Biochemist: The target is a DUF2007 domain-containing protein from Planococcaceae: MLFSKHKCLIYTAFGNEKYYRVVNKLIEYGVSYETVSISRPSLNVNFARNNTTQYDIYVKEEDKHKAQQVIHV

The starting nanobody, numbered sequentially, is: QVQLVESGGGLVQPGGSLRLSCVASGFTFDSYLDNWFRQAPGKEREFVAGVFSKIDFTYYADSVKGRFTVSRDDAKNTVYLQMNSLKPEDTGVYYCKRADLTTQKALWGQGTQVTVSS

Predicted complex (target, then binder):
Amino acid sequence: MLFSKHKCLIYTAFGNEKYYRVVNKLIEYGVSYETVSISRPSLNVNFARNNTTQYDIYVKEEDKHKAQQVIHV
Amino acid sequence: QVQLVESGGGLVQPGGSLRLSCVASGFTFDSYLDNWFRQAPGKEREFVAGVFSKIDFTYYADSVKGRFTVSRDDAKNTVYLQMNSLKPEDTGVYYCKRADLTTQKALWGQGTQVTVSS
Repeated sequence: MLFSKHKCLIYTAFGNEKYYRVVNKLIEYGVSYETVSISRPSLNVNFARNNTTQYDIYVKEEDKHKAQQVIHV
Repeated sequence: QVQLVESGGGLVQPGGSLRLSCVASGFTFDSYLDNWFRQAPGKEREFVAGVFSKIDFTYYADSVKGRFTVSRDDAKNTVYLQMNSLKPEDTGVYYCKRADLTTQKALWGQGTQVTVSS
């Protein structure tokens, strides 16, 4: 469930590995987050076998600074 | 009462292999991100490998790619780390960590010692 109107997008991850690394850090440091996932079709028209999910990661506005610090540690 | 218990550590020669186990108890069906971390003396704890419970997705630190394999056995609620071609640099205490993506809380095991020495 998305935070209401007091949320900040802090990271956009393409693919599962980046996504799980980021949320793993948010969880470790106790930062609550919400995720909106979007399945994107491949940009390679002849090789449309790659389906990369986009994950938009939101935190409460009050947690923005902490979240940004945590994801680069 | 939820709990993670690691086992399988020991002393091994360079080039050798070990298989670590992490037995999880008290957990229900849910979305878990299970990880292995390690910590050498005087160093920070570092990520080694991870597996996501909902899909067969695994990921690795660059330093262990091609040598280590993470897997799970859902019937035993156990996560494994197969470590091959071990190097002295792999020495450390290995920890199992489970992040619950629903509650957004994590639990750590107590660790198992791995020593790679000639």

Structural biologist: Every structure and binding outcome here is a prediction from a modelled interface, not a measurement.

Biochemist: What does changing the binder's alanine 99 to valine do?

Structural biologist: Ala99, in CDR3, rests against the target's Ile27. Computed binding goes down, so the starting design remains the parent. Valine still meets Ile27, and the binder's Gln104 now does too, so lost contacts don't explain it. Perhaps the branched side chain fits awkwardly.

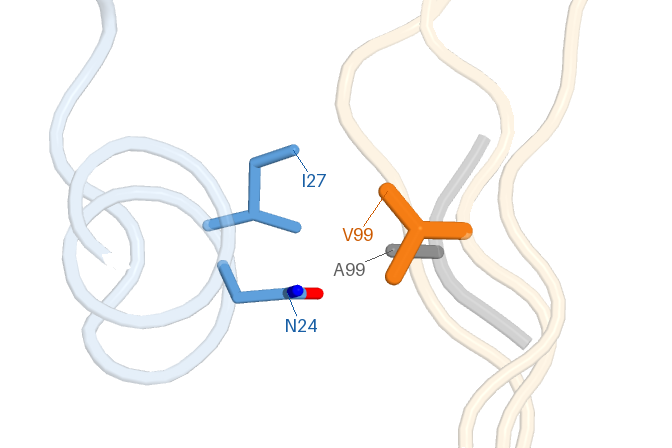
Alanine 99 to valine near target Asn24 and Ile27, with the old side chain gray, the new one orange and target residues blue. Dashes in these pictures mark polar contacts in a single prediction; the discussion ignores those that don't recur across predictions.

Biochemist: And alanine 106 to asparagine?

Structural biologist: This CDR3 alanine only grazes the target's Ile27. Predicted affinity rises, and the mutant becomes the parent. Asparagine lies against Ile27 and hydrogen-bonds to its backbone. That probably outweighs losing a backbone hydrogen bond between the binder's Tyr60 and the target's Arg21.

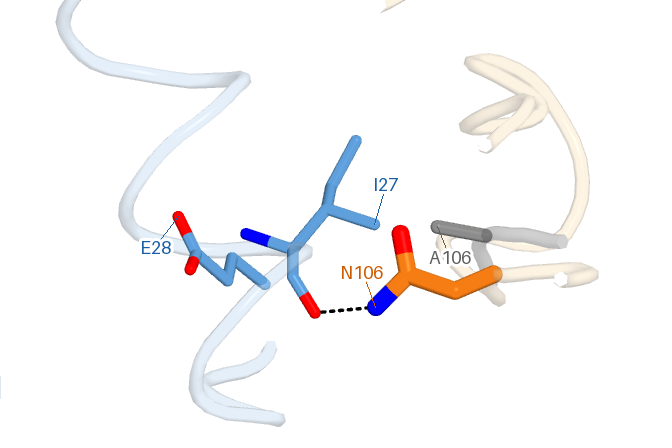
Alanine 106 to asparagine, with target Ile27 and Glu28.

Biochemist: How does leucine 101 to phenylalanine fare?

Structural biologist: Leu101, also in CDR3, brushes the target's Tyr20, Val23, Ile27 and Tyr33. Predicted binding is far weaker, so leucine stays. No reliable bound arrangement emerges, though I suspect the rigid ring is too bulky.

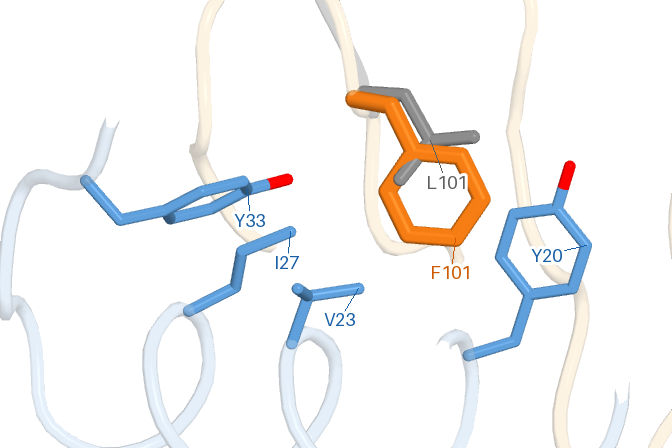
Leucine 101 to phenylalanine, with target Tyr20, Val23, Ile27 and Tyr33.

Biochemist: What about leucine 101 to isoleucine?

Structural biologist: The same light contacts are at stake. Computed binding holds about level, and the parent is retained. Isoleucine settles against the target's Tyr20; matching leucine's size and hydrophobicity presumably makes it an even trade.

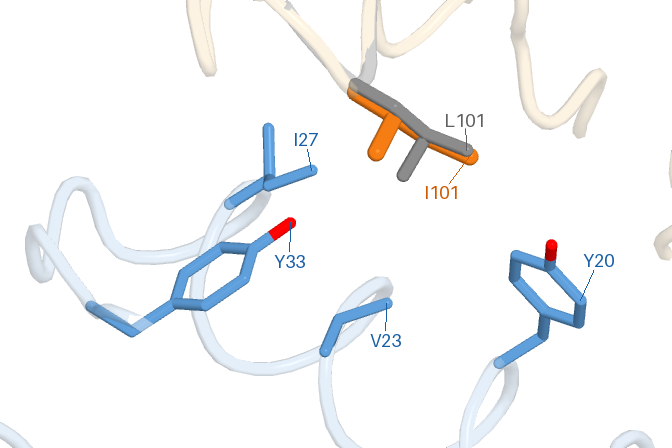
Leucine 101 to isoleucine, with target Tyr20, Val23, Ile27 and Tyr33.

Biochemist: In CDR2, what comes of tyrosine 59 to phenylalanine?

Structural biologist: In the parent, Tyr59 leans on the target's Arg21. The predicted effect is positive, making this the new parent. Phenylalanine keeps that contact, so the contacts don't account for the gain, but the hydroxyl appears dispensable.

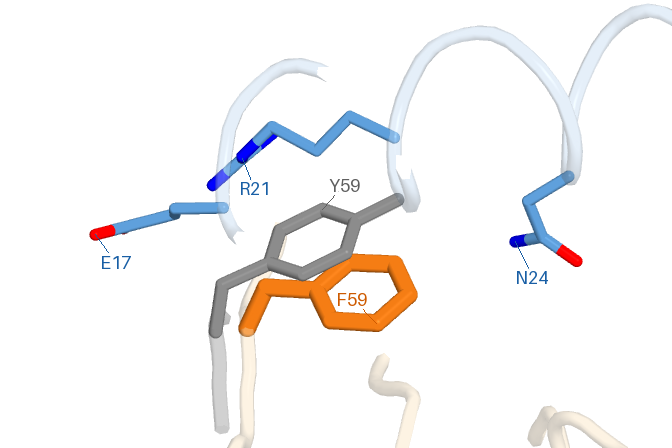
Tyrosine 59 to phenylalanine, with target Glu17, Arg21 and Asn24.

Biochemist: And asparagine 106 to tyrosine?

Structural biologist: Asn106 touches the target's Ile27 and hydrogen-bonds to its backbone. The mutant underperforms by a wide margin in silico and is dropped. Tyrosine contacts Ile27 and Glu28 but bonds to Glu28's backbone instead, while the binder's framework Phe37 loses Glu28. The large ring may disturb the fit at this end of the target's helix.

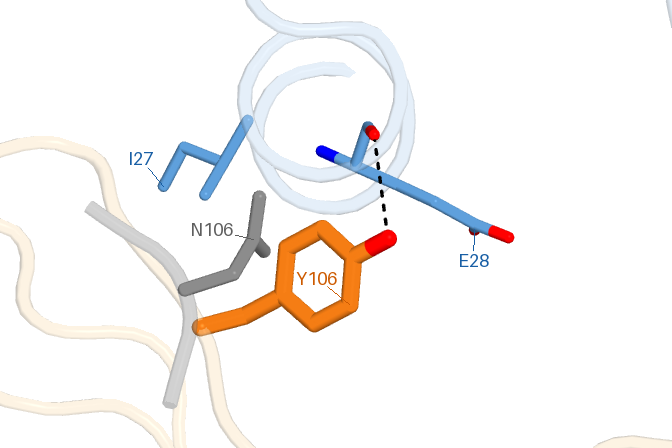
Asparagine 106 to tyrosine, with target Ile27 and Glu28.

Biochemist: What happens with isoleucine 55 to aspartate?

Structural biologist: Ile55, in CDR2, just skims the target's Asn16. Predicted affinity is essentially unchanged, so the parent stands. Aspartate finds no lasting partner. The binder's Phe47, Phe57 and Phe59 pick up target Arg21, Asn16 and Glu17 respectively, while its Leu33 loses Asn24. Position 55 seems peripheral enough to tolerate a charge.

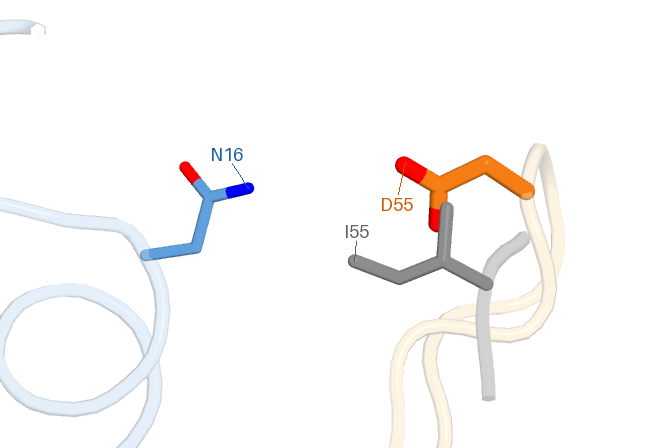
Isoleucine 55 to aspartate, with target Asn16.

Biochemist: How about leucine 101 to tryptophan?

Structural biologist: In the current parent, Leu101 nestles against the target's Tyr20 and Ile27. Computed binding goes down sharply, and leucine is kept. As with phenylalanine, the complex cannot be modelled with confidence, suggesting too little room for an aromatic ring.

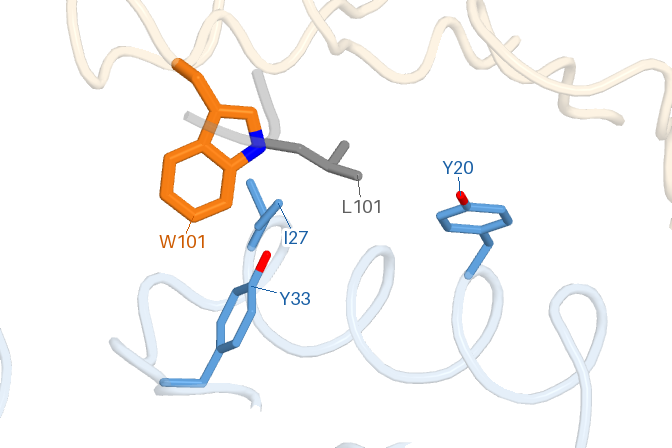
Leucine 101 to tryptophan, laid onto the parent's pose, with target Tyr20, Ile27 and Tyr33.

Biochemist: In CDR1, what does leucine 33 to phenylalanine do?

Structural biologist: The binder's Leu33 sits against the target's Tyr20 and Asn24. The predicted effect is negative, so the change is discarded. Phenylalanine touches the same residues, leaving the cause unclear; leucine's smaller, more flexible shape may simply fit better.

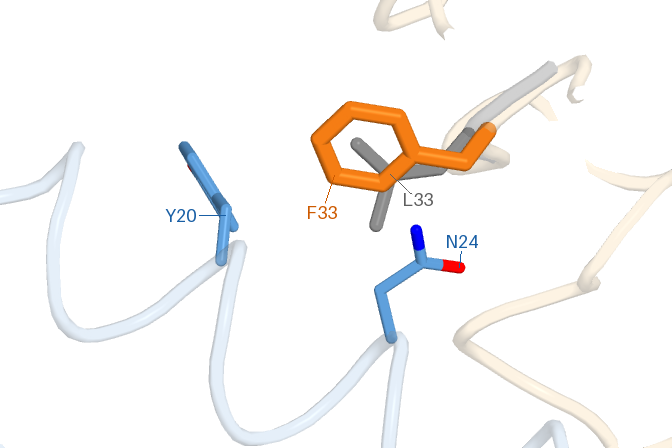
Leucine 33 to phenylalanine, with target Tyr20 and Asn24.

Biochemist: And asparagine 106 to serine?

Structural biologist: Asn106 holds the target's Ile27 through packing and the backbone hydrogen bond. Predicted binding is weaker, and asparagine stays. Serine hardly reaches Ile27 and is probably too short to make that bond, although the binder's Phe57 gains contact with target Asn16.

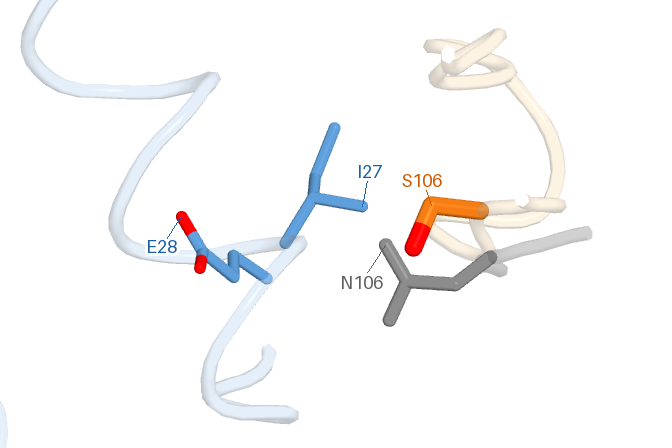
Asparagine 106 to serine, with target Ile27 and Glu28.

Biochemist: What about asparagine 35 to aspartate?

Structural biologist: The binder's Asn35, in CDR1, hydrogen-bonds to the target's Asn24. Predicted affinity falls steeply, leaving the parent in place. There is no trustworthy pose to inspect. Aspartate has nearly the same shape but is charged and cannot donate a hydrogen bond, either of which could be costly.

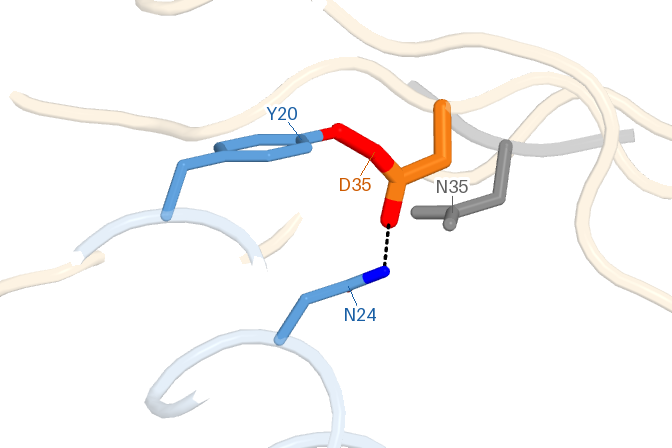
Asparagine 35 to aspartate, with target Tyr20 and Asn24.

Biochemist: And asparagine 35 to serine?

Structural biologist: Again the starting point is the hydrogen bond to the target's Asn24. The predicted effect is strongly negative, so Asn35 remains. Yet serine also bonds to Asn24, and the binder's Phe57 gains target Asn16 while Phe59 gains Glu17 and Tyr20. The contacts don't explain this loss; the amide's exact reach and geometry may matter.

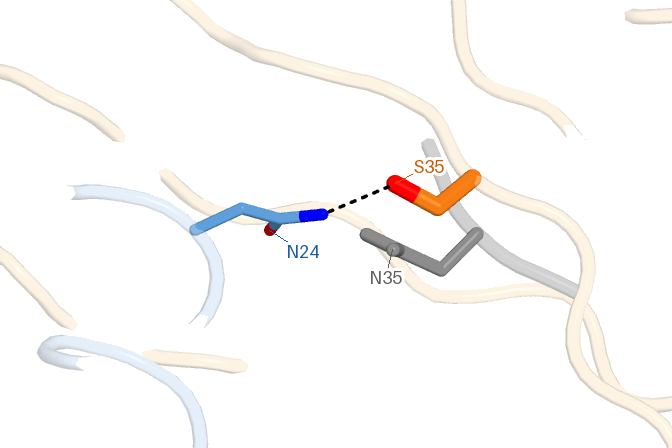
Asparagine 35 to serine, with target Asn24.

Biochemist: How does asparagine 106 to threonine compare?

Structural biologist: The parent's asparagine engages the target's Ile27, backbone included. Computed binding goes down a long way, and the mutant is set aside. Threonine touches Ile27 without the hydrogen bond, even as the binder's Lys97 gains a hydrogen bond to target Asn24 and a salt bridge to Glu28. Serine lacks the bond too and fares less poorly, so threonine's branching may add a penalty.

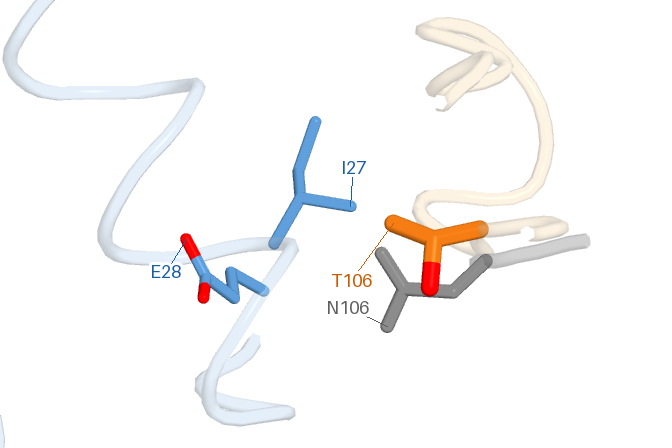
Asparagine 106 to threonine, with target Ile27 and Glu28.

Biochemist: What comes of asparagine 35 to methionine?

Structural biologist: This replaces the amide that bonds to the target's Asn24. Predicted binding is much weaker, so the parent carries on. Methionine merely lies against Asn24. The binder's Phe37 also loses target Glu28, and Asn106 loses its bond to Ile27's backbone, suggesting that the longer side chain unsettles neighbouring contacts.

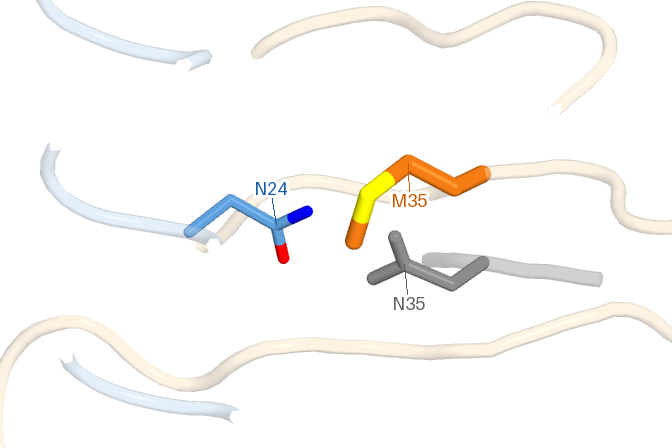
Asparagine 35 to methionine, with target Asn24.

Biochemist: And phenylalanine 57 to isoleucine?

Structural biologist: Phe57, in CDR2, covers the target's Glu17 and Tyr20. The two designs are about even in silico, so phenylalanine stays. Isoleucine keeps those contacts and adds Asn16, while the binder's Phe59 gains Tyr20. Apparently a hydrophobic side chain serves here without being aromatic.

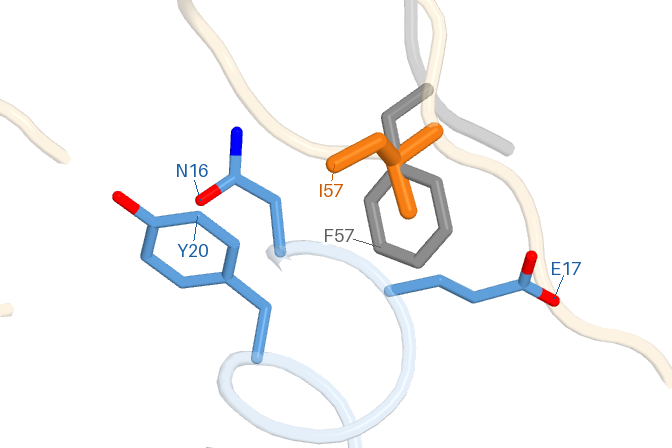
Phenylalanine 57 to isoleucine, with target Asn16, Glu17 and Tyr20.

Biochemist: What does phenylalanine 59 to proline do?

Structural biologist: Phe59 rests on the target's Arg21. This mutant outperforms the parent in silico and replaces it. Proline scarcely touches Arg21, but its binder neighbours shift: Phe57 trades target Tyr20 for Arg21, Ile55 takes up Tyr20, and Phe52 reaches Asn24. The gain plausibly comes from CDR2 reseating on the helix once the aromatic ring is gone.

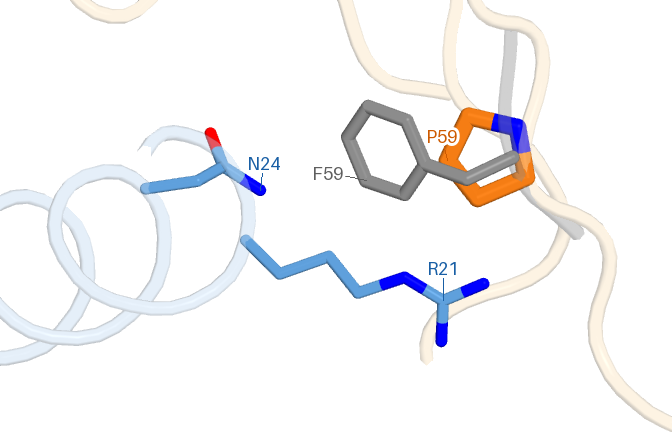
Phenylalanine 59 to proline, with target Arg21 and Asn24.

Biochemist: And asparagine 106 to methionine?

Structural biologist: Asn106 still contacts the target's Ile27 and bonds to its backbone. Predicted affinity falls, so the parent is kept. Methionine touches Ile27 and Glu28, and the binder's Lys97 forms a salt bridge with Glu28, but these apparently cannot replace the hydrogen bond.

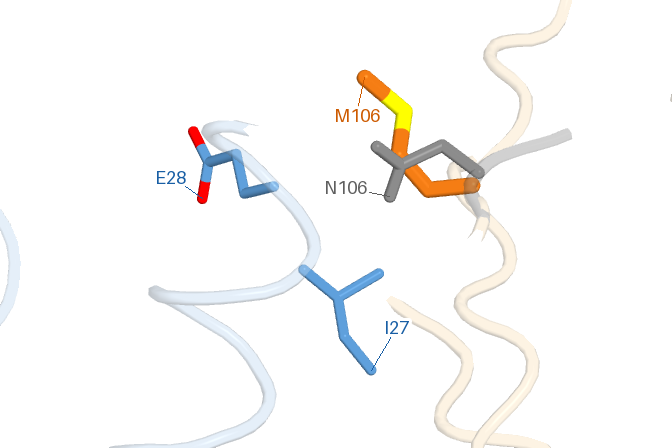
Asparagine 106 to methionine, with target Ile27 and Glu28.

Biochemist: Which design comes out best overall?

Structural biologist: The one carrying alanine 106 to asparagine and tyrosine 59 to proline, by way of phenylalanine. Its predicted binding is far stronger than the starting design's, and its interface is modelled with confidence: QVQLVESGGGLVQPGGSLRLSCVASGFTFDSYLDNWFRQAPGKEREFVAGVFSKIDFTPYADSVKGRFTVSRDDAKNTVYLQMNSLKPEDTGVYYCKRADLTTQKNLWGQGTQVTVSS

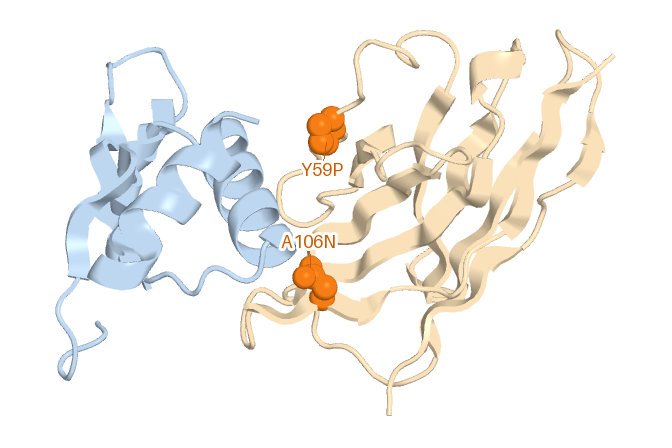
The whole final complex, target pale blue and binder pale orange, with side chains that differ from the start as orange spheres.

Biochemist: So what does this target want from a binder?

Structural biologist: The predictions favor hydrophobic cover along the target's helix from Asn16 to Glu28, secured by well-placed amides. On the binder, they prefer asparagine at 35, bonding to target Asn24, and at 106, bonding to Ile27's backbone. Gln104 bonds to the backbone of the target's loop residue Tyr33, and Phe52 and Phe37 contact the helix, though none of these three is varied.

Against the target's Tyr20, the predictions favor leucine at binder position 33 and leucine or isoleucine at 101; against its Ile27, a small alanine at 99. In CDR2, proline is preferred at 59, phenylalanine or isoleucine serves at 57, and 55 tolerates aspartate, with those alternatives at 55 and 57 assessed only before the proline change.

They argue against aromatic rings at 33, 101 and 106, valine at 99, and giving up either asparagine, even for a side chain that still touches or hydrogen-bonds to the target.